# Designing a minibinder for a Flavobacterium lipocalin-like protein

The target is a lipocalin-like protein from Flavobacterium, possibly one domain of it. Its site combines hydrophobic strand and helix surfaces with loops rich in polar and acidic residues.

Target sequence: MNNLKITFLLLFILTNLKSVAQNSNAEKILGCWIFKELQFSEQVDFAEELNKNAKNTVVCFTPDGNFTNTKSGVESNKINGTYKISEDGKTIIQKSDISSENEDESAEIHSIDDKLLVFKLEFGKMVFERK

Starting binder, 85 residues in three helices: QEEKKDEDFKKEFKAIRLFFLFAVGSLSDNFSSDEVKSIIRKLRKELSEIEKENPENLSPEERREIIKKAFRIFFEILREFRERQ

A model of the two together, with the target as the first chain:
């Protein structure tokens, strides 16, 4: 009887661990993020001005597969749309309400933790801070 | 190899479109909702034209210069819309 109880407990734990790992980035991305920096892989003369123009952008992801994009601290225009995380969990794919059918927005997810959301691009990294 | 380089180039332009969406969203104090949408549409049109005009088999250096051109177009379009004031 004790061996049966231990086996059942281990199966329950393993089943729950598998389920959590399977959807990790899709759960971690939920909530609101404020733009911090686009880090270029090489020095470019427009980096400071480009980052200034993106400052205070807030992007929010909801469990129903929707996103919003606004400006923190002021009344701003909202851009809305849908998103999904790729099956392997490594890519975000977005479609805004002003996009054409053939012009998706997407990037590789470098990392998501409690503080930072980082997309990886060939030209650098796009860094957001959890709001 | 040629197919992989073409895929990588297209993937980078998708990421630039994602960044433009973020960058333009923060301009709301300077532009109306209709102006913001027009700016985004023009940015995407110009980016698509750059993507179509560039030949396959770009060197890593050539690809980086095209990507920098795409980011510089952002400022050119913002200047155009400000001058319409």

All structures and outcomes here are computed rather than measured, so real binding may differ. Each mutant is built on and compared with the template, the best binder so far.

## Mutant 1

Does Glu12Asp + Arg63Lys + Lys68Phe strengthen the binder's hold on the target?

Prediction: No, binding stays roughly where it was. In helix 3, Phe68 trades a salt bridge with target Glu42 for extra packing that reaches Phe40. The binder also loses Arg63's salt bridge and Glu12's hydrogen bonds around target Glu122, so gains and losses may cancel.

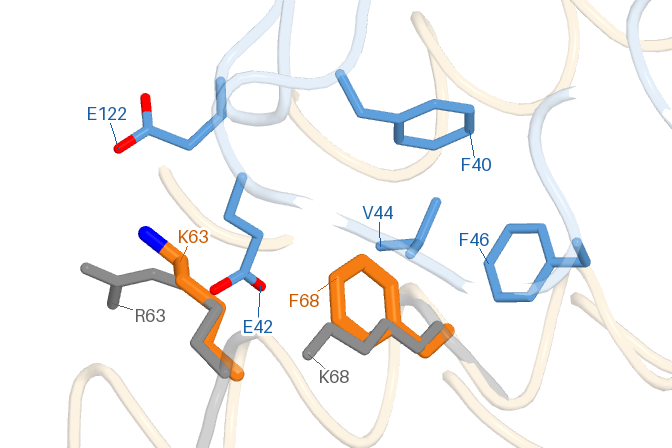
Lys68Phe and Arg63Lys, old side chains gray and new ones orange, with target Phe40, Glu42 and Glu122 in blue. Only one of the repeated predictions is pictured each time, with dashes for its possible hydrogen bonds; some don't hold up in repeat predictions, and the text doesn't count them.

## Mutant 2

What's the binding verdict on Ile40Asp + Arg64Gln + Lys68Glu?

Prediction: Indifferent, with no real change. Both salt bridges to target Glu42 disappear, and binder position 40 loses target Ile79. Those bridges appear dispensable here.

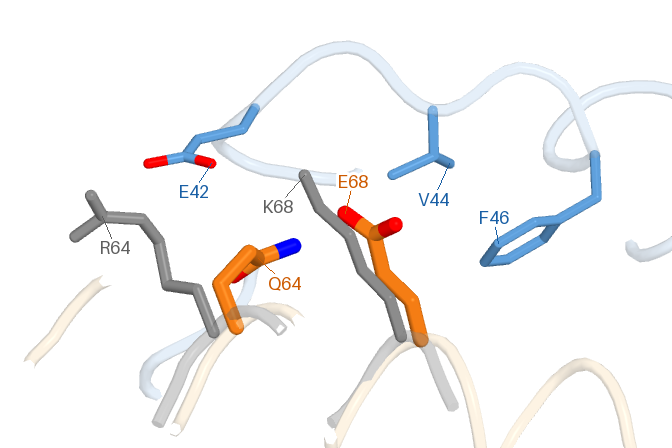
Lys68Glu and Arg64Gln beside target Glu42, Val44 and Phe46.

## Mutant 3

What does Leu18Ile + Ala23Gly + Val36Ile do to affinity?

Prediction: It lowers it sharply. In helix 1, Ile18 exchanges target Met126 for Ser106 and Ala107, while backbone hydrogen bonds to target Ser106 and Thr57 vanish. Glycine may loosen the helix, but no mutation is tested alone.

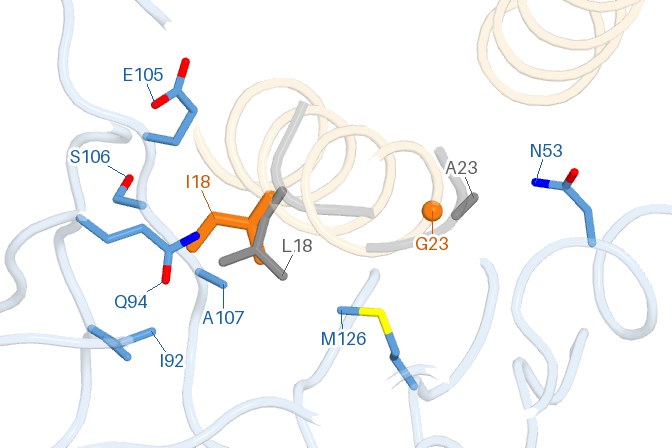
Leu18Ile and Ala23Gly with target Asn53, Gln94 and Met126.

## Mutant 4

After Leu18Tyr + Arg64Val + Lys68Asn, does the binder bind more or less avidly?

Prediction: Apparently neither. Tyr18 hydrogen-bonds to target Gln94 and packs more widely, suggesting room for a ring. Lost salt bridges to target Glu42 and lost hydrogen bonds elsewhere may offset that.

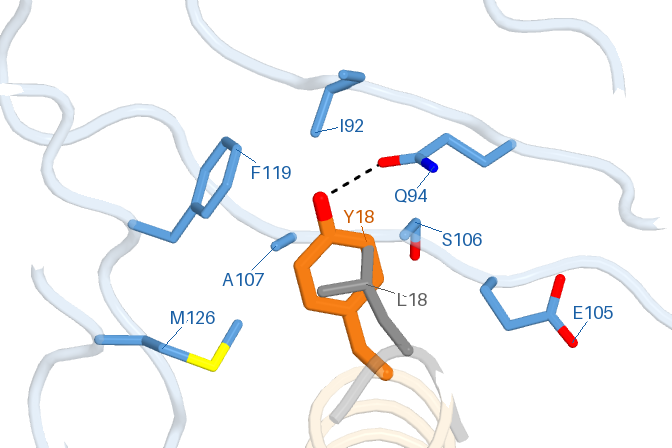
Leu18Tyr among target Gln94, Phe119 and Met126.

## Mutant 5

What consequence does Ser33Phe have for target engagement?

Prediction: Probably stronger engagement. In helix 2, serine only grazes target Asn77, whereas phenylalanine lies against Asn77, Lys78 and Ile79. The ring plausibly buries surface that serine cannot reach. This mutant becomes the template.

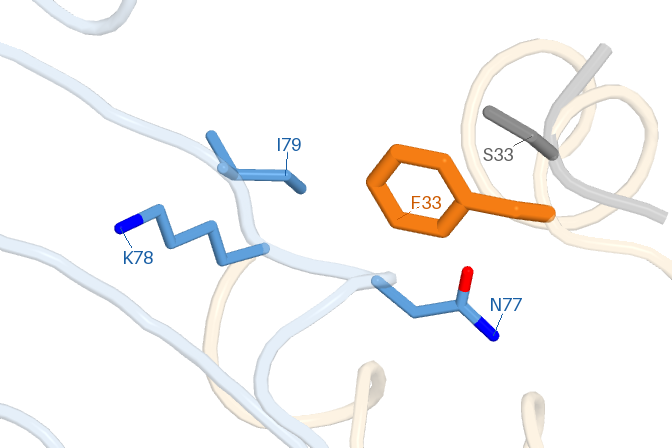
Ser33Phe beside target Asn77, Lys78 and Ile79.

## Mutant 6

Following Val36Gln, how does the binder compare with the template?

Prediction: It binds comparably. Valine has no lasting target contact, while the longer, polar glutamine hydrogen-bonds to the backbone of target Asn77. That bond may merely replace one to water. The template is unchanged.

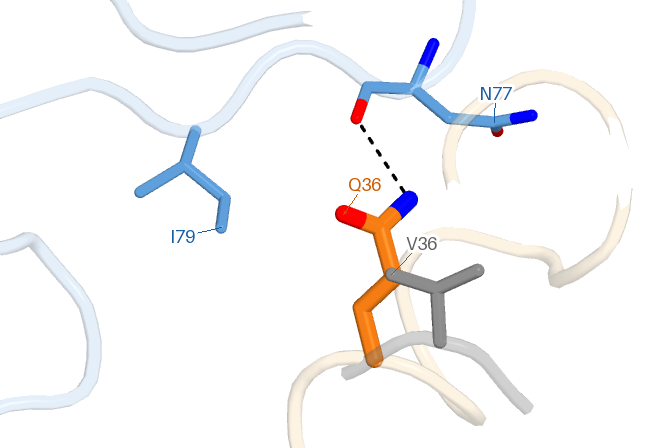
Val36Gln near target Asn77 and Ile79.

## Mutant 7

Does Ala15Val + Asp29His + Phe71Tyr strengthen the binder's hold?

Prediction: No, binding gets much weaker. His29 lacks aspartate's salt bridge to target Lys71, and binder Tyr71 loses target Leu38 and Leu50. Val15 adds bulk where the binder's backbone meets target Ser106, possibly crowding it. The causes cannot be separated.

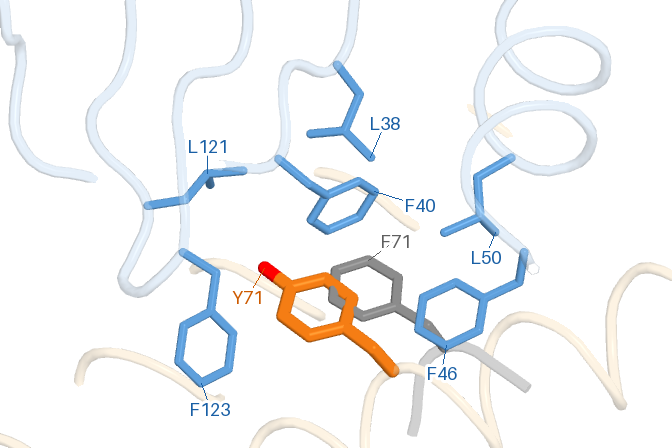
Phe71Tyr with target Leu38, Phe40, Phe46 and Leu50.

## Mutant 8

What's the binding verdict on Leu18Gly + Phe74Tyr + Leu78His?

Prediction: Unfavorable, with far weaker binding. Gly18 gives up leucine's packing against target Gln94, Phe119 and Met126, probably leaving a cavity. Binder positions 74 and 78 also retreat from target Asn53, which may contribute.

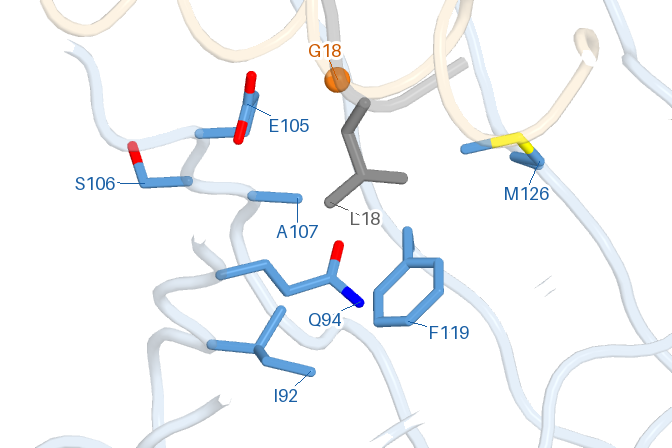
Leu18Gly among target Gln94, Phe119 and Met126.

## Mutant 9

What does Leu78Ala do to affinity?

Prediction: It lowers it greatly. Leu78 in helix 3 rests on target Asn53, which alanine cannot reach. Binder Leu18, Phe19 and Phe22 each lose a contact too, suggesting that Leu78 helps position helix 1.

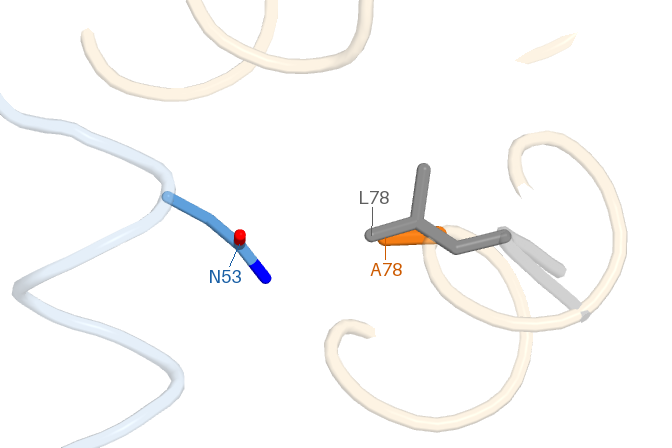
Leu78Ala beside target Asn53.

## Mutant 10

After Ala15Tyr + Ile67Arg + Phe71Leu, is binding more or less avid?

Prediction: Far less avid, it seems. The binder cannot be placed reliably, so its new contacts are unknown. Tyrosine may not fit Ala15's spot by target Leu121, Arg67 puts charge where isoleucine meets target Phe123, and Leu71 removes a well-packed ring.

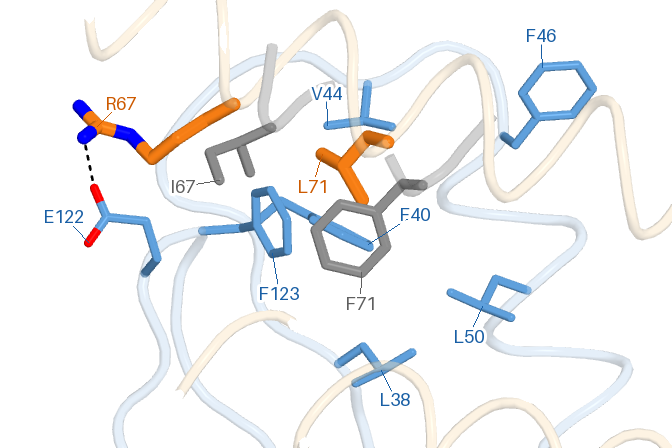
Phe71Leu and Ile67Arg with target Phe40, Phe46 and Phe123.

## Mutant 11

How does Val36Gln + Arg44Phe + Phe71Tyr affect target engagement?

Prediction: It probably strengthens it. In helix 2, Phe44 replaces arginine's polar bonds with packing across target Ser99, Glu103 and Glu105. Binder Tyr71 keeps most of its hydrophobic neighbors, and Gln36 again bonds to target Asn77. Since Val36Gln alone is neutral, the gain likely involves the other mutations. All three enter the template.

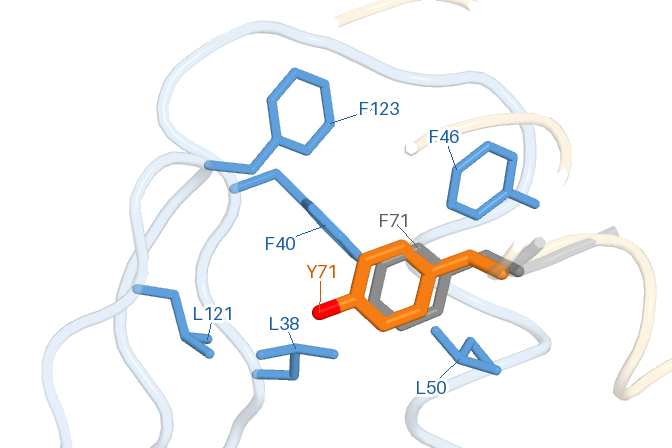
Phe71Tyr among target Leu38, Phe40, Phe46 and Leu50.

## Mutant 12

With Leu78Ala, how does the binder compare with this new template?

Prediction: It binds worse. The contact with target Asn53 is lost again, and binder Leu21 drops its backbone hydrogen bond to target Asn69. The penalty is milder than before, but again fits a supporting role for leucine.

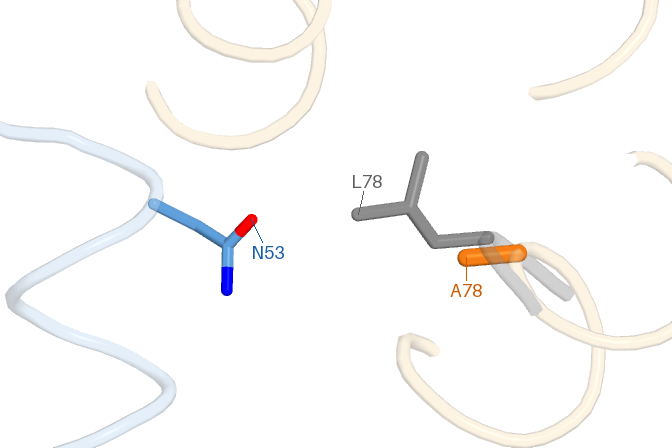
Leu78Ala near target Asn53.

## Mutant 13

Does Phe19Tyr + Phe33Leu + Arg82Lys tighten the binder's grip?

Prediction: No, binding stays about level. Tyr19 keeps the same hydrophobic partners and adds a hydrogen bond to the backbone of target Leu50. Leu33 still covers target Ile98, while Lys82 loses arginine's bond to target Asn53. Preserved packing may explain the tolerance.

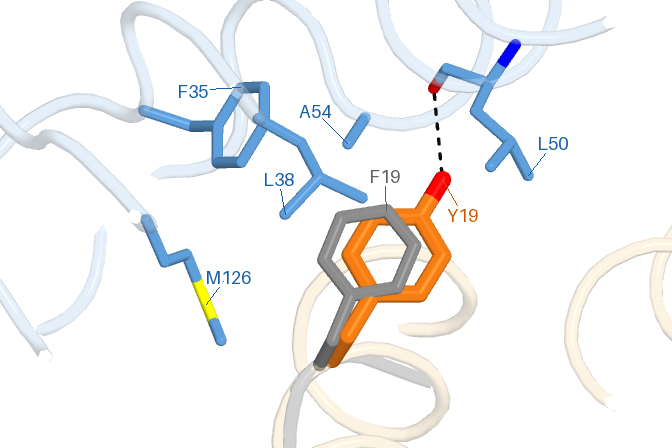
Phe19Tyr among target Phe35, Leu38, Leu50 and Met126.

## Mutant 14

What's the binding verdict on Leu18Val + Ser26Gly + Lys68Phe?

Prediction: Favorable, with stronger binding. Val18 exchanges target Phe119 for Ser106, and Gly26 leaves target Asn53 and Ala54 to skim Thr57 and Asn69. Phe68 keeps lysine's packing without its salt bridge. Smaller side chains may let helix 1 settle differently, though the credit cannot be divided. All three enter the template.

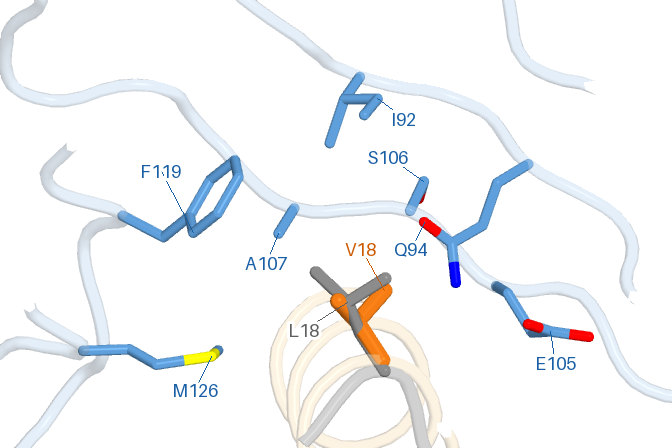
Leu18Val with target Gln94, Ser106 and Phe119.

## Mutant 15

What does Gly26Lys + Gln36Asn + Arg64Met do to affinity?

Prediction: It lowers it steeply. Lys26 lies against target Lys71, adding bulk and possibly repulsion. The shorter Asn36 loses the hydrogen bond to target Asn77. Met64 cannot form a salt bridge with target Glu42, although earlier mutants tolerate that loss.

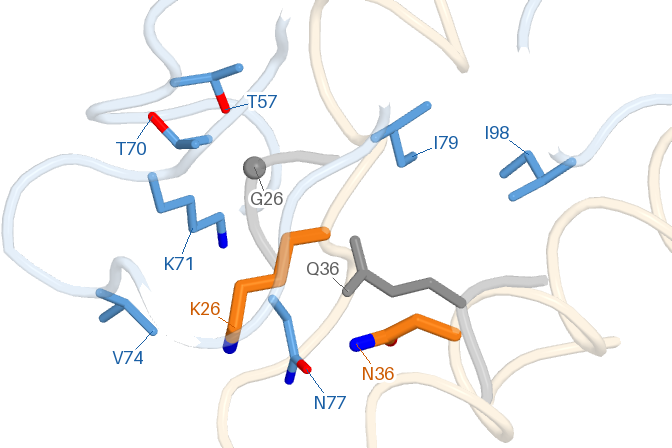
Gly26Lys and Gln36Asn near target Lys71, Asn77 and Ile79.

## Mutant 16

After Asn54Asp, does the binder bind more or less avidly?

Prediction: Neither, as binding looks unchanged. This binder loop position makes no lasting target contact with either side chain, so its charge probably matters little.

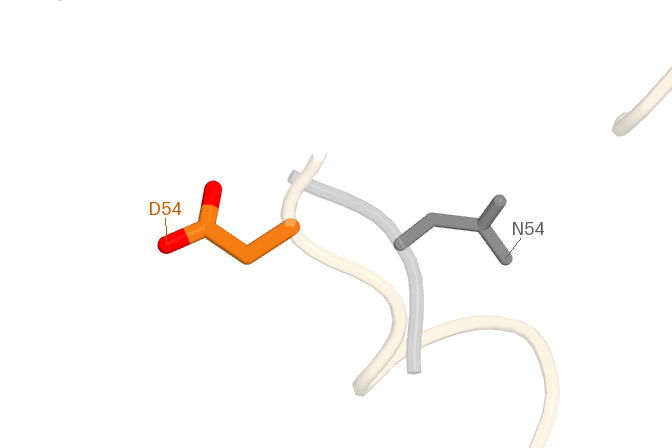
Asn54Asp, with no target residue close enough to draw.

## Mutant 17

What does Phe22Ile + Ala23Ser + Arg64Lys mean for target engagement?

Prediction: Probably no change. Ile22 keeps target Phe128 and swaps Val59, Phe67 and Gln94 for Phe35 and Thr57, so another hydrophobic shape seems acceptable. Binder Ser23 and Lys64 preserve their predecessors' contacts.

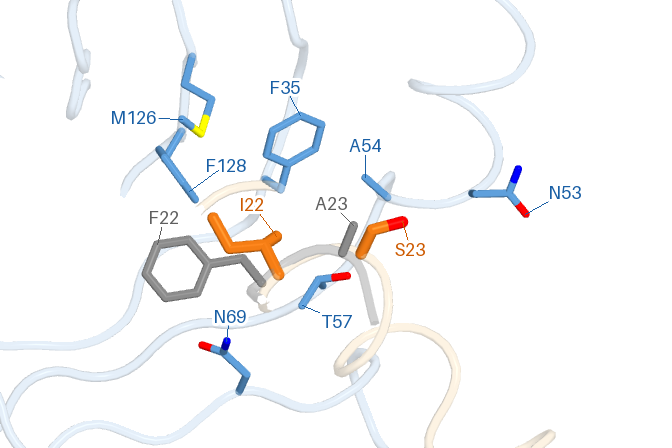
Phe22Ile and Ala23Ser with target Phe35, Ala54, Thr57 and Phe128.

## Mutant 18

Following Arg63Lys, how does the binder compare with the template?

Prediction: It binds comparably. Lysine keeps the positive charge but loses the salt bridge to target Glu122, suggesting that this pairing contributes little.

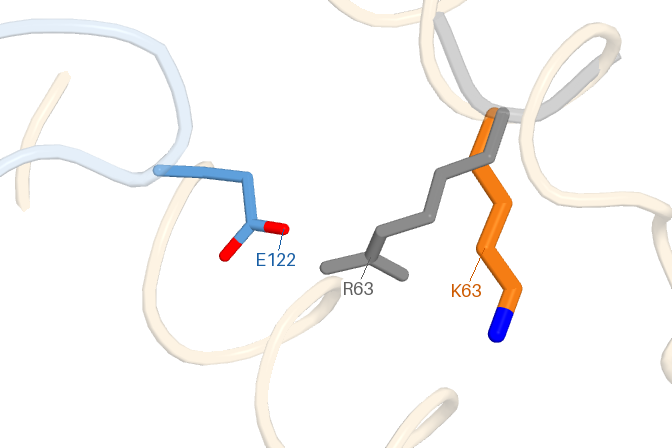
Arg63Lys beside target Glu122.

## Mutant 19

Does Phe19Leu + Ser28Val + Phe31Glu strengthen the binder's hold?

Prediction: No, binding gets far weaker. Leu19 no longer reaches target Phe35, Leu50 or Ala54. Val28 loses hydrogen bonds to target Thr70, Lys71 and Asn77, and Glu31, in a binder loop, also lets go of Asn77. Both an underfilled pocket and the lost bonds may matter.

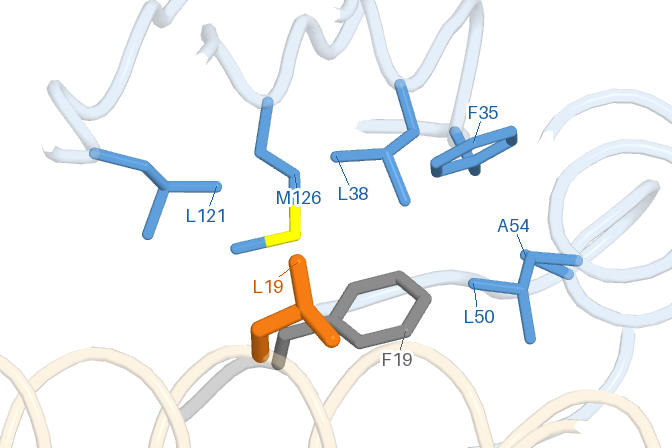
Phe19Leu among target Phe35, Leu38, Leu50 and Ala54.

## What this target wants from a binder

The best design is mutant 14, predicted to bind far better than the start. It carries Leu18Val + Ser26Gly + Ser33Phe + Val36Gln + Arg44Phe + Lys68Phe + Phe71Tyr.

Final sequence: QEEKKDEDFKKEFKAIRVFFLFAVGGLSDNFSFDEQKSIIRKLFKELSEIEKENPENLSPEERREIIFKAYRIFFEILREFRERQ

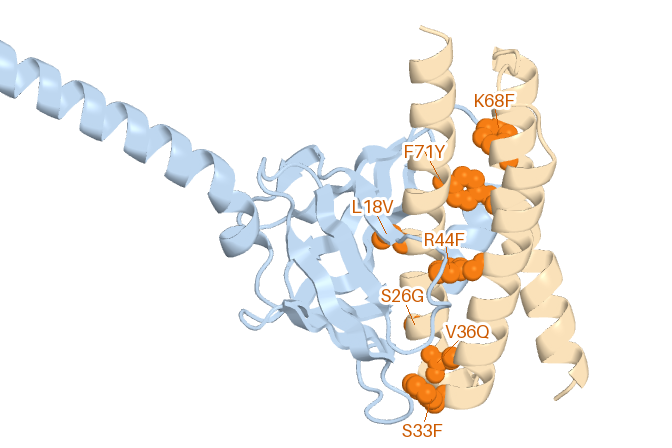
The final complex, target pale blue and binder pale orange, with side chains that differ from the start as orange spheres.

The predictions favor a hydrophobic face on helix 1 against the target's strands: an aromatic ring at binder position 19, phenylalanine or isoleucine at 22, and Leu21, which is never varied. Position 18 accepts valine, leucine or tyrosine, while the combinations containing isoleucine or glycine fare badly. Small residues seem preferable at 15 and 26, as do Ser28 and Asp29 for their polar bonds around target Lys71, though this evidence comes from combined mutations.

On helix 2, they favor a large hydrophobic residue at 33, near target Asn77, where phenylalanine gives the only gain traced to a single mutation. Binder Phe44 and Gln36 belong to a favorable combination. On helix 3, they favor keeping a ring at 71 against target Phe40, Phe46 and Leu50, and leucine at 78 beside target Asn53.

Salt bridges to target Glu42 and Glu122 appear optional. The clearest change to avoid is trimming binder Leu78 to alanine. More tentatively, the predictions discourage adding bulk at binder positions 15 and 26, removing the rings at 19 and 71, and breaking the hydrogen bonds around target Asn77.